# Minibinder against ribosomal protein uS5: mutations at the interface

The target is small ribosomal subunit protein uS5 from a Candidatus Parcubacteria bacterium, possibly one domain of it. The binder is an 85-residue minibinder built from three helices.

Target sequence: MEEKTTKKKKKENKTEEKFESVLLELRRVTHVRAGGKKLRFRAVVICGDKQGRVGFGKDSATDAAFAIEKATKKAMKNLIEIPIVEGTIPHEVFAKYQASKVLLKPQKKGKGLVAGGPVRVICRLAGIKDICAKILGKSKDKITNTIVTLKALQKLKKPKNANSSTSTN

Starting binder sequence: GDDDDDDEEEEEEKEARKEAKKLLKALDRAADDGASAAEIEENLKKLRKYYKRFAKSKGPSVKFLLQVFKAMEEIFEEILRERRR

Here is the predicted structure of the unmutated complex.
Amino acid sequence: MEEKTTKKKKKENKTEEKFESVLLELRRVTHVRAGGKKLRFRAVVICGDKQGRVGFGKDSATDAAFAIEKATKKAMKNLIEIPIVEGTIPHEVFAKYQASKVLLKPQKKGKGLVAGGPVRVICRLAGIKDICAKILGKSKDKITNTIVTLKALQKLKKPKNANSSTSTN
Amino acid sequence: GDDDDDDEEEEEEKEARKEAKKLLKALDRAADDGASAAEIEENLKKLRKYYKRFAKSKGPSVKFLLQVFKAMEEIFEEILRERRR
Repeated sequence: MEEKTTKKKKKENKTEEKFESVLLELRRVTHVRAGGKKLRFRAVVICGDKQGRVGFGKDSATDAAFAIEKATKKAMKNLIEIPIVEGTIPHEVFAKYQASKVLLKPQKKGKGLVAGGPVRVICRLAGIKDICAKILGKSKDKITNTIVTLKALQKLKKPKNANSSTSTN
Repeated sequence: GDDDDDDEEEEEEKEARKEAKKLLKALDRAADDGASAAEIEENLKKLRKYYKRFAKSKGPSVKFLLQVFKAMEEIFEEILRERRR
């Protein structure tokens, strides 16, 4: 059975264009070079499909719109996959990156996203419904806290006995 | 299904994107010393008006643009402060 949809215009039903972007940060950065200063913008974007894929992009440009565009494209090219089990993560993980530290704990259904800052954004865009996240480091830097959260999520292992009923084609 | 007919629901988002693009260009000019304090103040007023106008929108594209508006406001204010004193 095929869809009666006009596939000439709408062929992208594979991912269904469900990616959402969040601008985590846009800042002025001064790019000092010999001969003068050049004001630049740095953008940080997180993208996710709410189905276990999330990506992070950071880029700079002299043009603010271009910085945002480049960061968004990087996020879409650097997606990671997260093993989500019943709306949460399969086990507790910890990660460090520079001065940033994060602890991610699974949570029971209904607890929601107990997380702040960039960790909350990442979890929401990944499609995690229930999780407890603690930022344990002293860093308030959104970029390093994003990176450390992604590093923690990359440590997650898939459960072993999740597919006993179907051999997927 | 037929999902390509959401144009009416996206007209507000397209307008918000268009205004954000204009304000982003104004931000670039301000950062390059190409705008007076009065121009920066005018762009701040427009930006705050659009932020309030779209604040209740729930679409992910408009929510992204609201984040862009908020970030631009902070940067415009930094530049304005530097230019006045």

Every structure and every outcome on this page is a computational estimate, not a measurement. In each round, one or more mutations are made in the parent, the best design so far, and the result is compared with that parent.

## The site

The target offers a mostly greasy surface with charges at its edges. Its strands contribute Val22, Leu23, Leu26, Leu39 and Phe41, and a helix adds Ala64, Ala65 and Ile68. Around these lie the target's acidic Glu20 and Asp63 and its basic Arg28.

The binder meets this surface with helices 1 and 3, while helix 2 stays behind them. On binder helix 1, Leu24 sits against the target's Ala64 and Ala65, Leu27 against Phe41, and Ala31 against Leu39 and Phe41. On binder helix 3, Phe64 fills the space beside target residues Ser21, Val22, Leu23 and Ile68. Further along, the binder's Glu78 and Glu82 form salt bridges with the target's Arg28.

## Helix 3 over the strands

The first round tests Ile75 to Val in binder helix 3. Ile75 lies against the target's Leu26, Arg27, Arg28 and Phe41. The mutation is predicted to be strongly deleterious, and the parent stays. Val75 keeps only light contact with Leu26, Arg28 and Phe41. Valine is smaller than isoleucine, so it probably fills this spot less well in this setting.

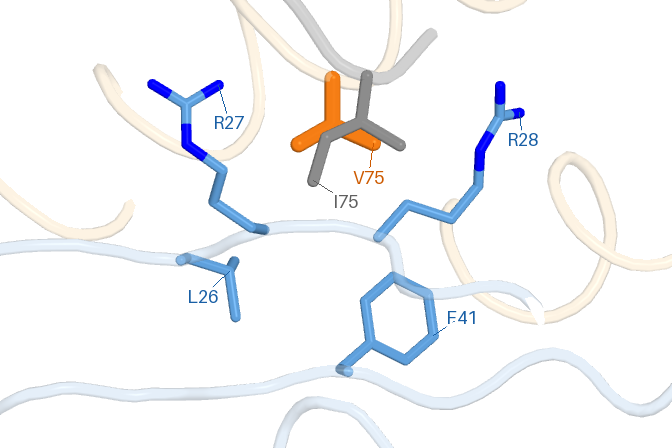
Close-up of Ile75 to Val, with the old side chain in gray, the new one in orange and target residues Leu26, Arg27, Arg28 and Phe41 in blue. These views use one predicted model apiece and draw its polar contacts as dashes; the discussion ignores those that don't recur across predictions.

## Helix 1 beside the loop

The next round combines Leu24 to Val, Asp28 to Pro and Ala31 to Val in binder helix 1 with Val68 to Glu in helix 3. In the parent, Leu24 covers the target's Ala64 and Ala65, and Ala31 touches Leu39 and Phe41. Asp28 hydrogen-bonds to the backbone of Ala64, although it sits near the like-charged Asp63. Val68 rests on the target's Leu23 and Ile68.

This set is predicted to bind far worse, and the parent is kept. The binder settles in a different position, where Val24 has no lasting contact and Pro28 touches Phe41 instead. Val31 keeps Leu39 only, Glu68 keeps Ile68 only, and the binder's Leu27 loses Phe41. A charged glutamate among greasy residues is a likely problem, but the four mutations cannot be separated.

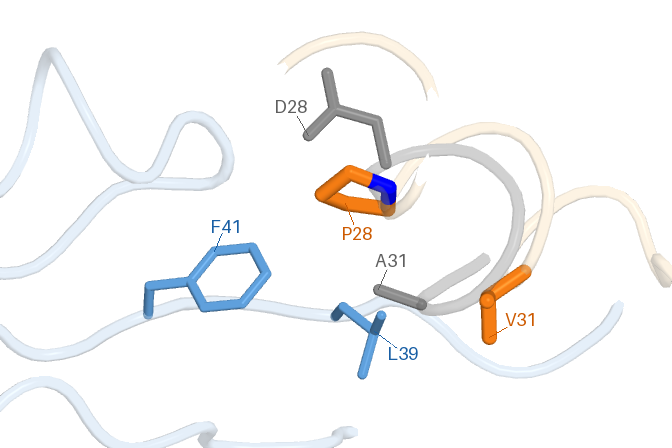
Close-up of Asp28 to Pro and Ala31 to Val, with the old binder laid onto the new pose and target residues Leu39 and Phe41 drawn.

The following round changes Asp32 to Arg, one turn along helix 1 from Asp28. Asp32 makes no lasting contact in the parent, though the target's acidic Asp63 is in the neighborhood. Predicted binding is improved, and this design becomes the parent. Arg32 forms a salt bridge with Asp63 and hydrogen-bonds to the backbone of Thr62. A positive charge plausibly suits this acidic corner better than a negative one. In exchange, the binder's Ile75 gives up Arg27 and its Ile79 gives up Arg28.

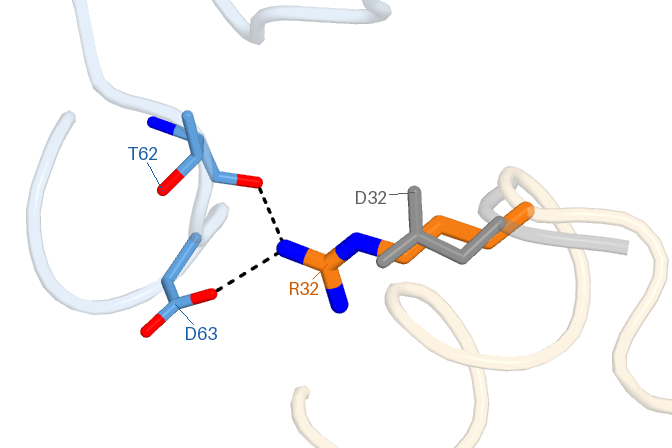
Close-up of Asp32 to Arg, with target residues Thr62 and Asp63 drawn.

Ala16 to Ser comes next, in a part of binder helix 1 that does not touch the target. The variant is predicted to bind far worse, so the parent is unchanged. Ser16 makes no target contact either. Elsewhere, the binder's Leu24 loses Ala64 and its Leu27 loses Phe41, while Lys63 gains a salt bridge with the target's Glu20. These mixed shifts do not explain so large a drop.

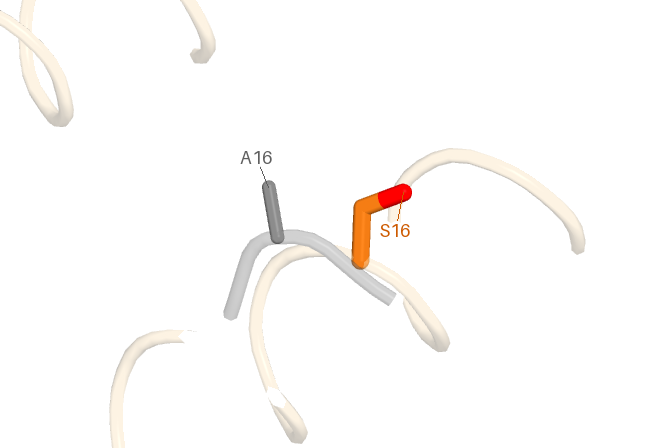
Close-up of Ala16 to Ser, with the old binder laid onto the new pose; no target residue is near enough to be drawn.

## Helix 3 and its edges

This round joins four mutations: Leu47 to Ala in helix 2, and Lys63 to Arg, Gln67 to Thr and Ile75 to Val in helix 3. Leu47 and Lys63 have no lasting target contact in the parent. Gln67 touches the target's Val22 and hydrogen-bonds to the backbone of Leu23, and Ile75 lies on Leu26, Arg28 and Phe41.

The combination is predicted to bind better, and all four mutations are carried forward. Thr67 keeps the hydrogen bond and touches both Val22 and Leu23. Arg63 comes loosely near the target's Glu20, and Ala47 remains out of contact. Val75 holds Leu26 and Arg28 but not Phe41. Around them, the binder's Leu24 gains Ile68 and Ile79 regains Arg28, while Arg32 loses its salt bridge with Asp63.

No single mutation can take the credit. Valine at 75 was predicted to be harmful on its own in the starting design, so its effect appears to depend on its surroundings.

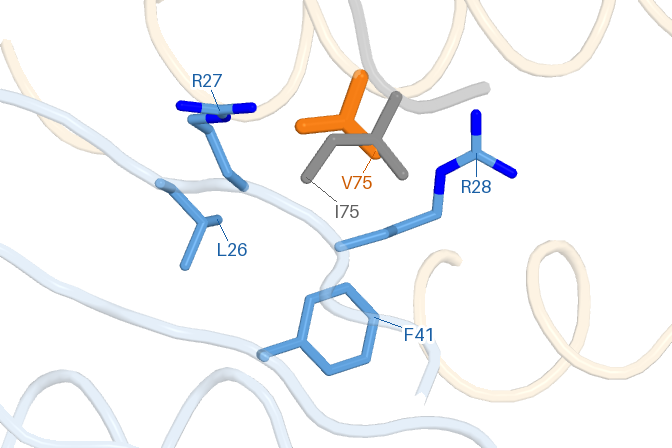
Close-up of Ile75 to Val in the four-mutation variant, with target residues Leu26, Arg27, Arg28 and Phe41 drawn.

Another set of four spans both binding helices: Leu27 to Phe, Ala31 to Gly, Arg63 to Gly and Glu82 to Ile. In the parent, Leu27 and Ala31 both touch the target's Phe41, Arg63 lies loosely near Glu20, and Glu82 forms a salt bridge with Arg28.

Predicted binding is much reduced, and the parent stands. Phe27 actually reaches more of the target, touching Leu26, Phe41 and Ala64. Gly31 has only slight contact with Arg28 and Leu39, and Gly63 and Ile82 have none that lasts. The binder's Glu78 also loses its salt bridge with Arg28. Losing negative charge opposite that arginine probably hurts, though the set does not isolate it.

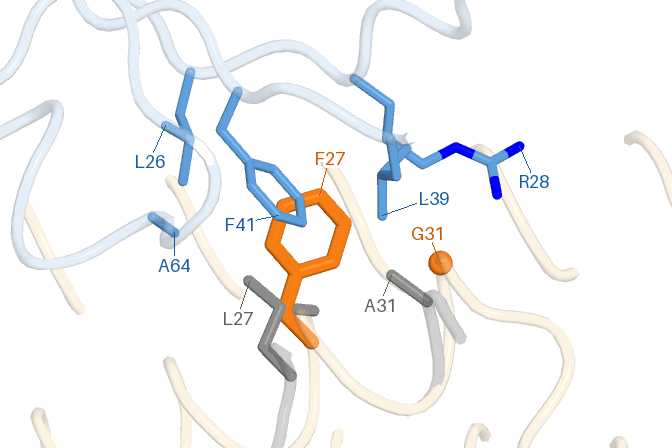
Close-up of Leu27 to Phe and Ala31 to Gly, with target residues Leu26, Arg28, Leu39, Phe41 and Ala64 drawn.

## Positions 32 and 24 on helix 1

Arg32 to Met returns to the acidic corner. In the parent, Arg32 lies against the target's Leu39 and hydrogen-bonds to the backbone of Thr62. The mutation is predicted to be severely deleterious, and the parent remains. Met32 touches Arg28, Leu39, Arg40 and Phe41, but the binder moves and its Leu24 loses Ala64, Ala65 and Ile68. Methionine has no charge to offer near Asp63, which may be why the added contacts do not compensate.

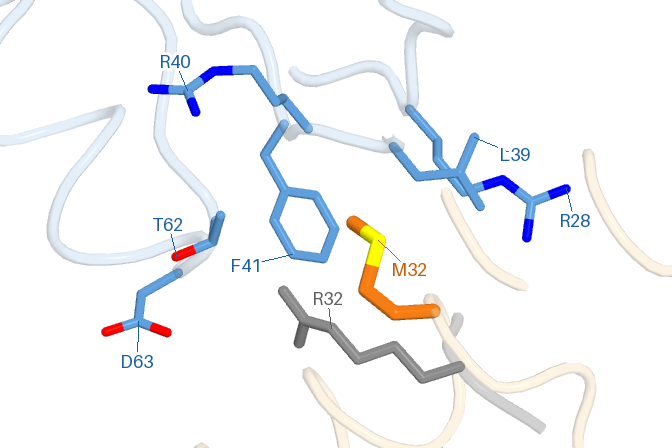
Close-up of Arg32 to Met, with target residues Arg28, Leu39, Arg40, Phe41, Thr62 and Asp63 drawn.

Leu24 to Met is tested alone. Leu24 sits against the target's Ala64, Ala65 and Ile68. The mutation is predicted to be neutral, and the parent keeps leucine. Met24 retains only Ala65 as a firm contact. Both side chains are greasy and similar in size, which probably makes the exchange tolerable.

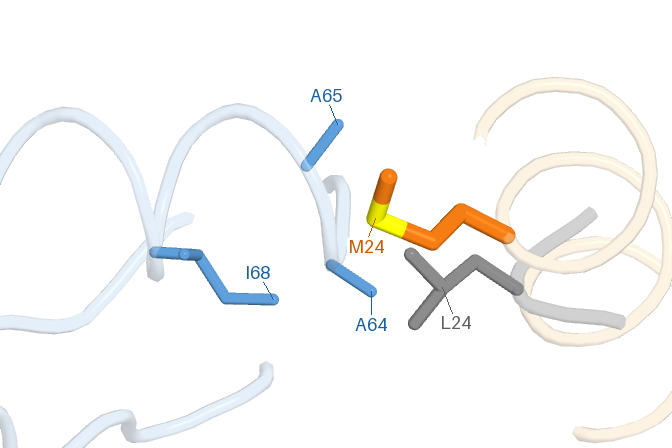
Close-up of Leu24 to Met, with target residues Ala64, Ala65 and Ile68 drawn.

## The loop and the acidic tail

Gly34 to Glu alters the loop after helix 1, which has no lasting contact with the target. Predicted binding is unchanged, and the parent is retained. Glu34 does not reach the target either. The binder's Arg32 does regain its salt bridge with Asp63, yet no overall benefit is predicted.

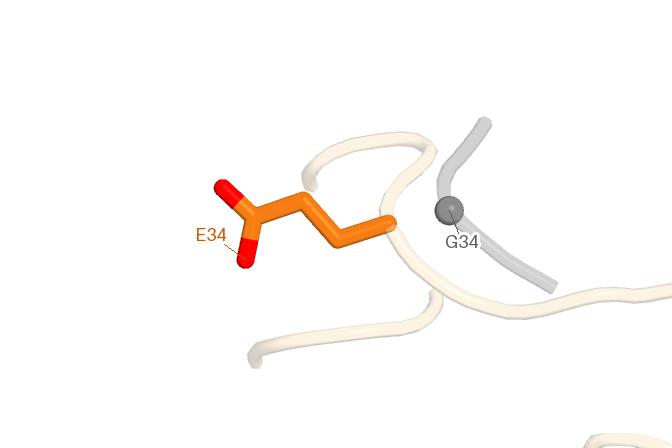
Close-up of Gly34 to Glu; no target residue is near enough to be drawn.

Glu10 to Asp shortens an acidic side chain in the early part of helix 1, where Glu10 has no lasting contact. This too is predicted to be neutral, leaving the parent as it is. Asp10 makes no lasting contact, and the negative charge is the same.

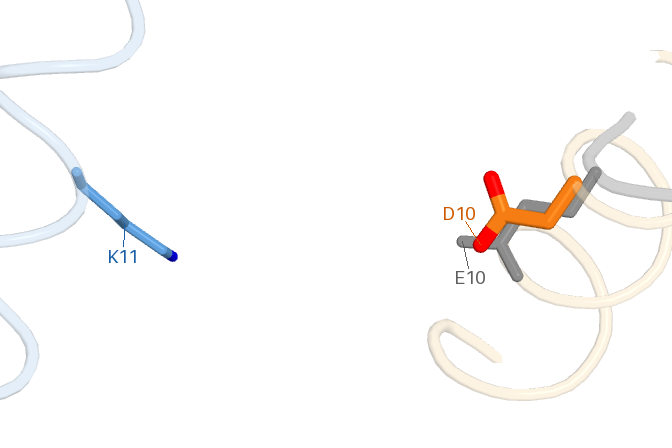
Close-up of Glu10 to Asp, with target residue Lys11 drawn.

One round then spreads four mutations over the binder: Asp4 to Glu and Glu13 to Ser in helix 1, Lys56 to Gly in a loop, and Leu65 to Tyr in helix 3. None of the original residues holds on to the target. The variant is predicted to bind far worse, and the parent stays.

The new residues make no lasting contact, but the whole binder shifts. Its Leu24 loses Ala64, Ala65 and Ile68, while Ala71 and Met72 gain Leu26. The contacts do not show which mutation causes the move.

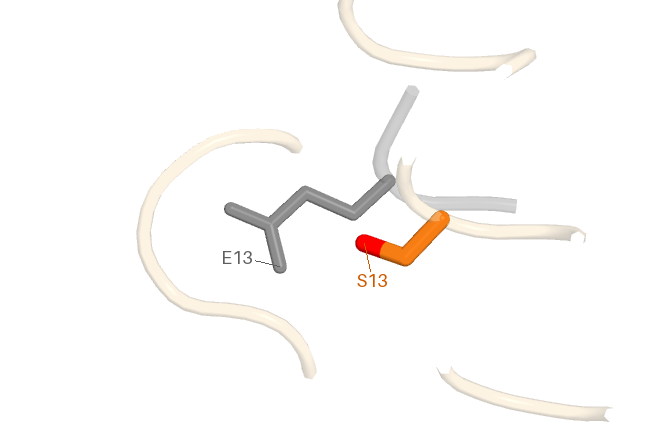
Close-up of Glu13 to Ser, with the old binder laid onto the new pose; no target residue is near enough to be drawn.

## Both ends of helix 3

Here Asp6 to Trp in helix 1 is combined with Pro60 to Tyr, Phe64 to Met and Glu82 to Gln in helix 3. Asp6 touches nothing on the target, and Pro60 lies lightly near Glu17 and Phe19. Phe64 is buried against Ser21, Val22, Leu23 and Ile68, and Glu82 pairs with Arg28.

The set is predicted to be strongly deleterious, and the parent is kept. The model gives no dependable placement for this variant, so its new contacts cannot be read. Giving up the aromatic ring at 64 and the charge at 82 could both contribute, but neither is tested alone.

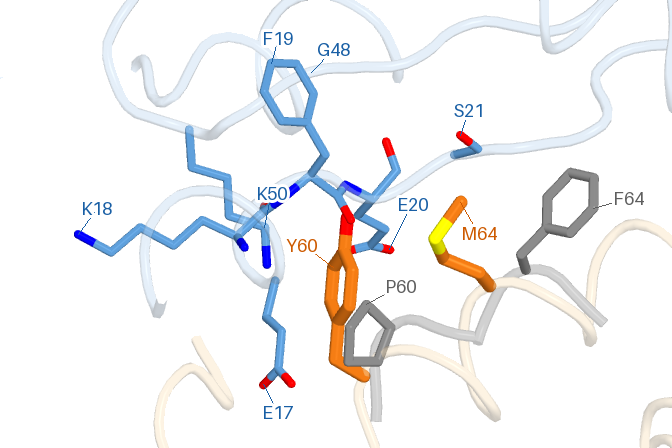
Close-up of Phe64 to Met and Pro60 to Tyr, with the variant laid onto the earlier design's pose and target residues Glu17, Lys18, Phe19, Glu20, Ser21, Gly48 and Lys50 drawn.

The next set is Leu24 to Ile and Ala31 to Phe in helix 1, with Glu78 to Ser and Ile79 to Ala in helix 3. In the parent, Leu24 covers Ala64, Ala65 and Ile68, and Ala31 touches Phe41. Glu78 forms a salt bridge with the target's Arg28, and Ile79 lies against the same arginine.

Far weaker binding is predicted, and the parent holds. Ile24 keeps Ala64 and Ala65, and Phe31 spreads over Arg28, Leu39 and Phe41. Ser78 and Ala79 have no lasting contact, and the binder's Val75 also loses Arg28. Stripping charge and bulk from around Arg28 is a plausible cause, though the mutations came together.

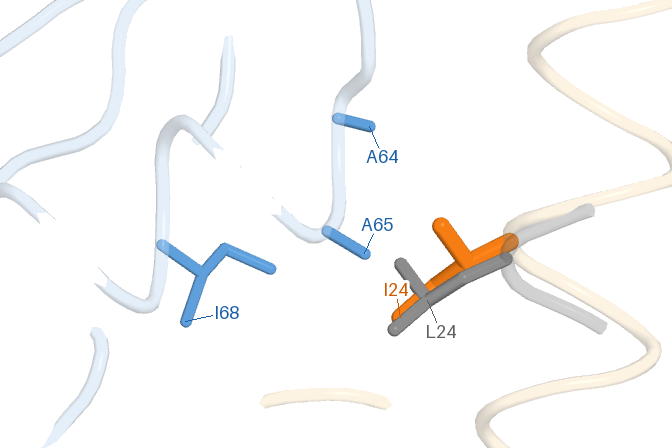
Close-up of Leu24 to Ile, with target residues Ala64, Ala65 and Ile68 drawn.

## Helix 1, from tail to center

Asp6 to Glu is a single change in the acidic tail, at a residue without target contact. Predicted binding is unchanged, and the parent stays. Glu6 makes no lasting contact, and the charge is preserved.

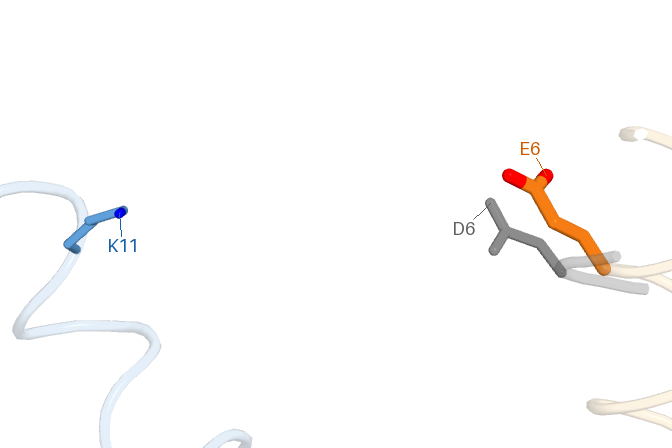
Close-up of Asp6 to Glu, with target residue Lys11 drawn.

Arg32 to Lys revisits the residue that rests on Leu39 and hydrogen-bonds to the backbone of Thr62. The mutation is predicted to be neutral, and arginine is kept. Lys32 lies only loosely near Thr62 and Asp63, but it is still positive, which probably matters more here than the exact contacts.

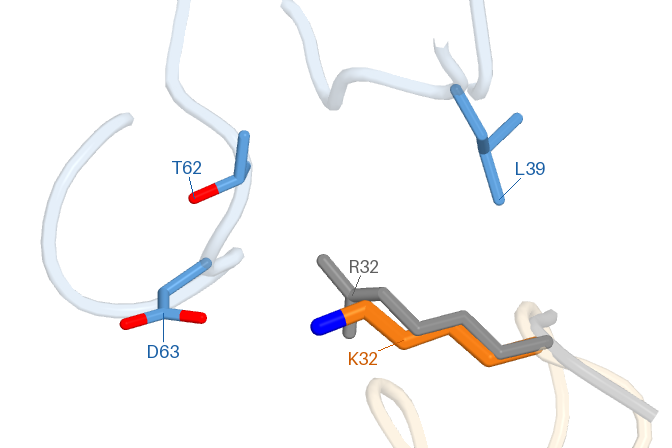
Close-up of Arg32 to Lys, with target residues Leu39, Thr62 and Asp63 drawn.

## The best design

The best design carries Asp32 to Arg, Leu47 to Ala, Lys63 to Arg, Gln67 to Thr and Ile75 to Val. It is predicted to bind better than the starting design, with a confidently modelled interface.

Final binder sequence: GDDDDDDEEEEEEKEARKEAKKLLKALDRAARDGASAAEIEENLKKARKYYKRFAKSKGPSVRFLLTVFKAMEEVFEEILRERRR

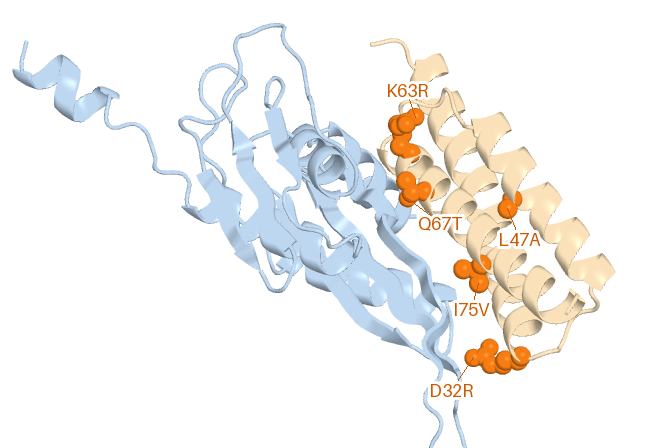
The whole final complex, with the target in pale blue, the binder in pale orange and the side chains that differ from the start as orange spheres.

## What this target wants from a binder

The predictions favor a greasy center with well-placed charges at its rim. On helix 1, position 24 calls for a flexible greasy side chain: leucine and methionine are predicted to be equivalent. Leucine at 27 and alanine at 31 serve well against Phe41, but their replacements were tried only within losing sets.

Position 32 gives the clearest lesson. Arginine improves on aspartate, lysine matches arginine, and methionine is far worse, so a positive charge near Asp63 is favored.

On helix 3, phenylalanine at 64 fills the pocket by Val22, Leu23 and Ile68, and threonine at 67 suits its edge. Position 75 wants a branched greasy residue, with the better choice depending on its neighbors. Glutamates at 78 and 82 answer Arg28. Each was lost only alongside other mutations, so their separate value is likely but unproven.

What to avoid is uncharged residues at 32 and, more tentatively, the loss of acids facing Arg28 or a charge at 68. Swapping aspartate and glutamate at 6 or 10 makes no predicted difference. Positions away from the target still deserve care: serine at 16 is predicted to be very costly, for reasons the contacts do not reveal.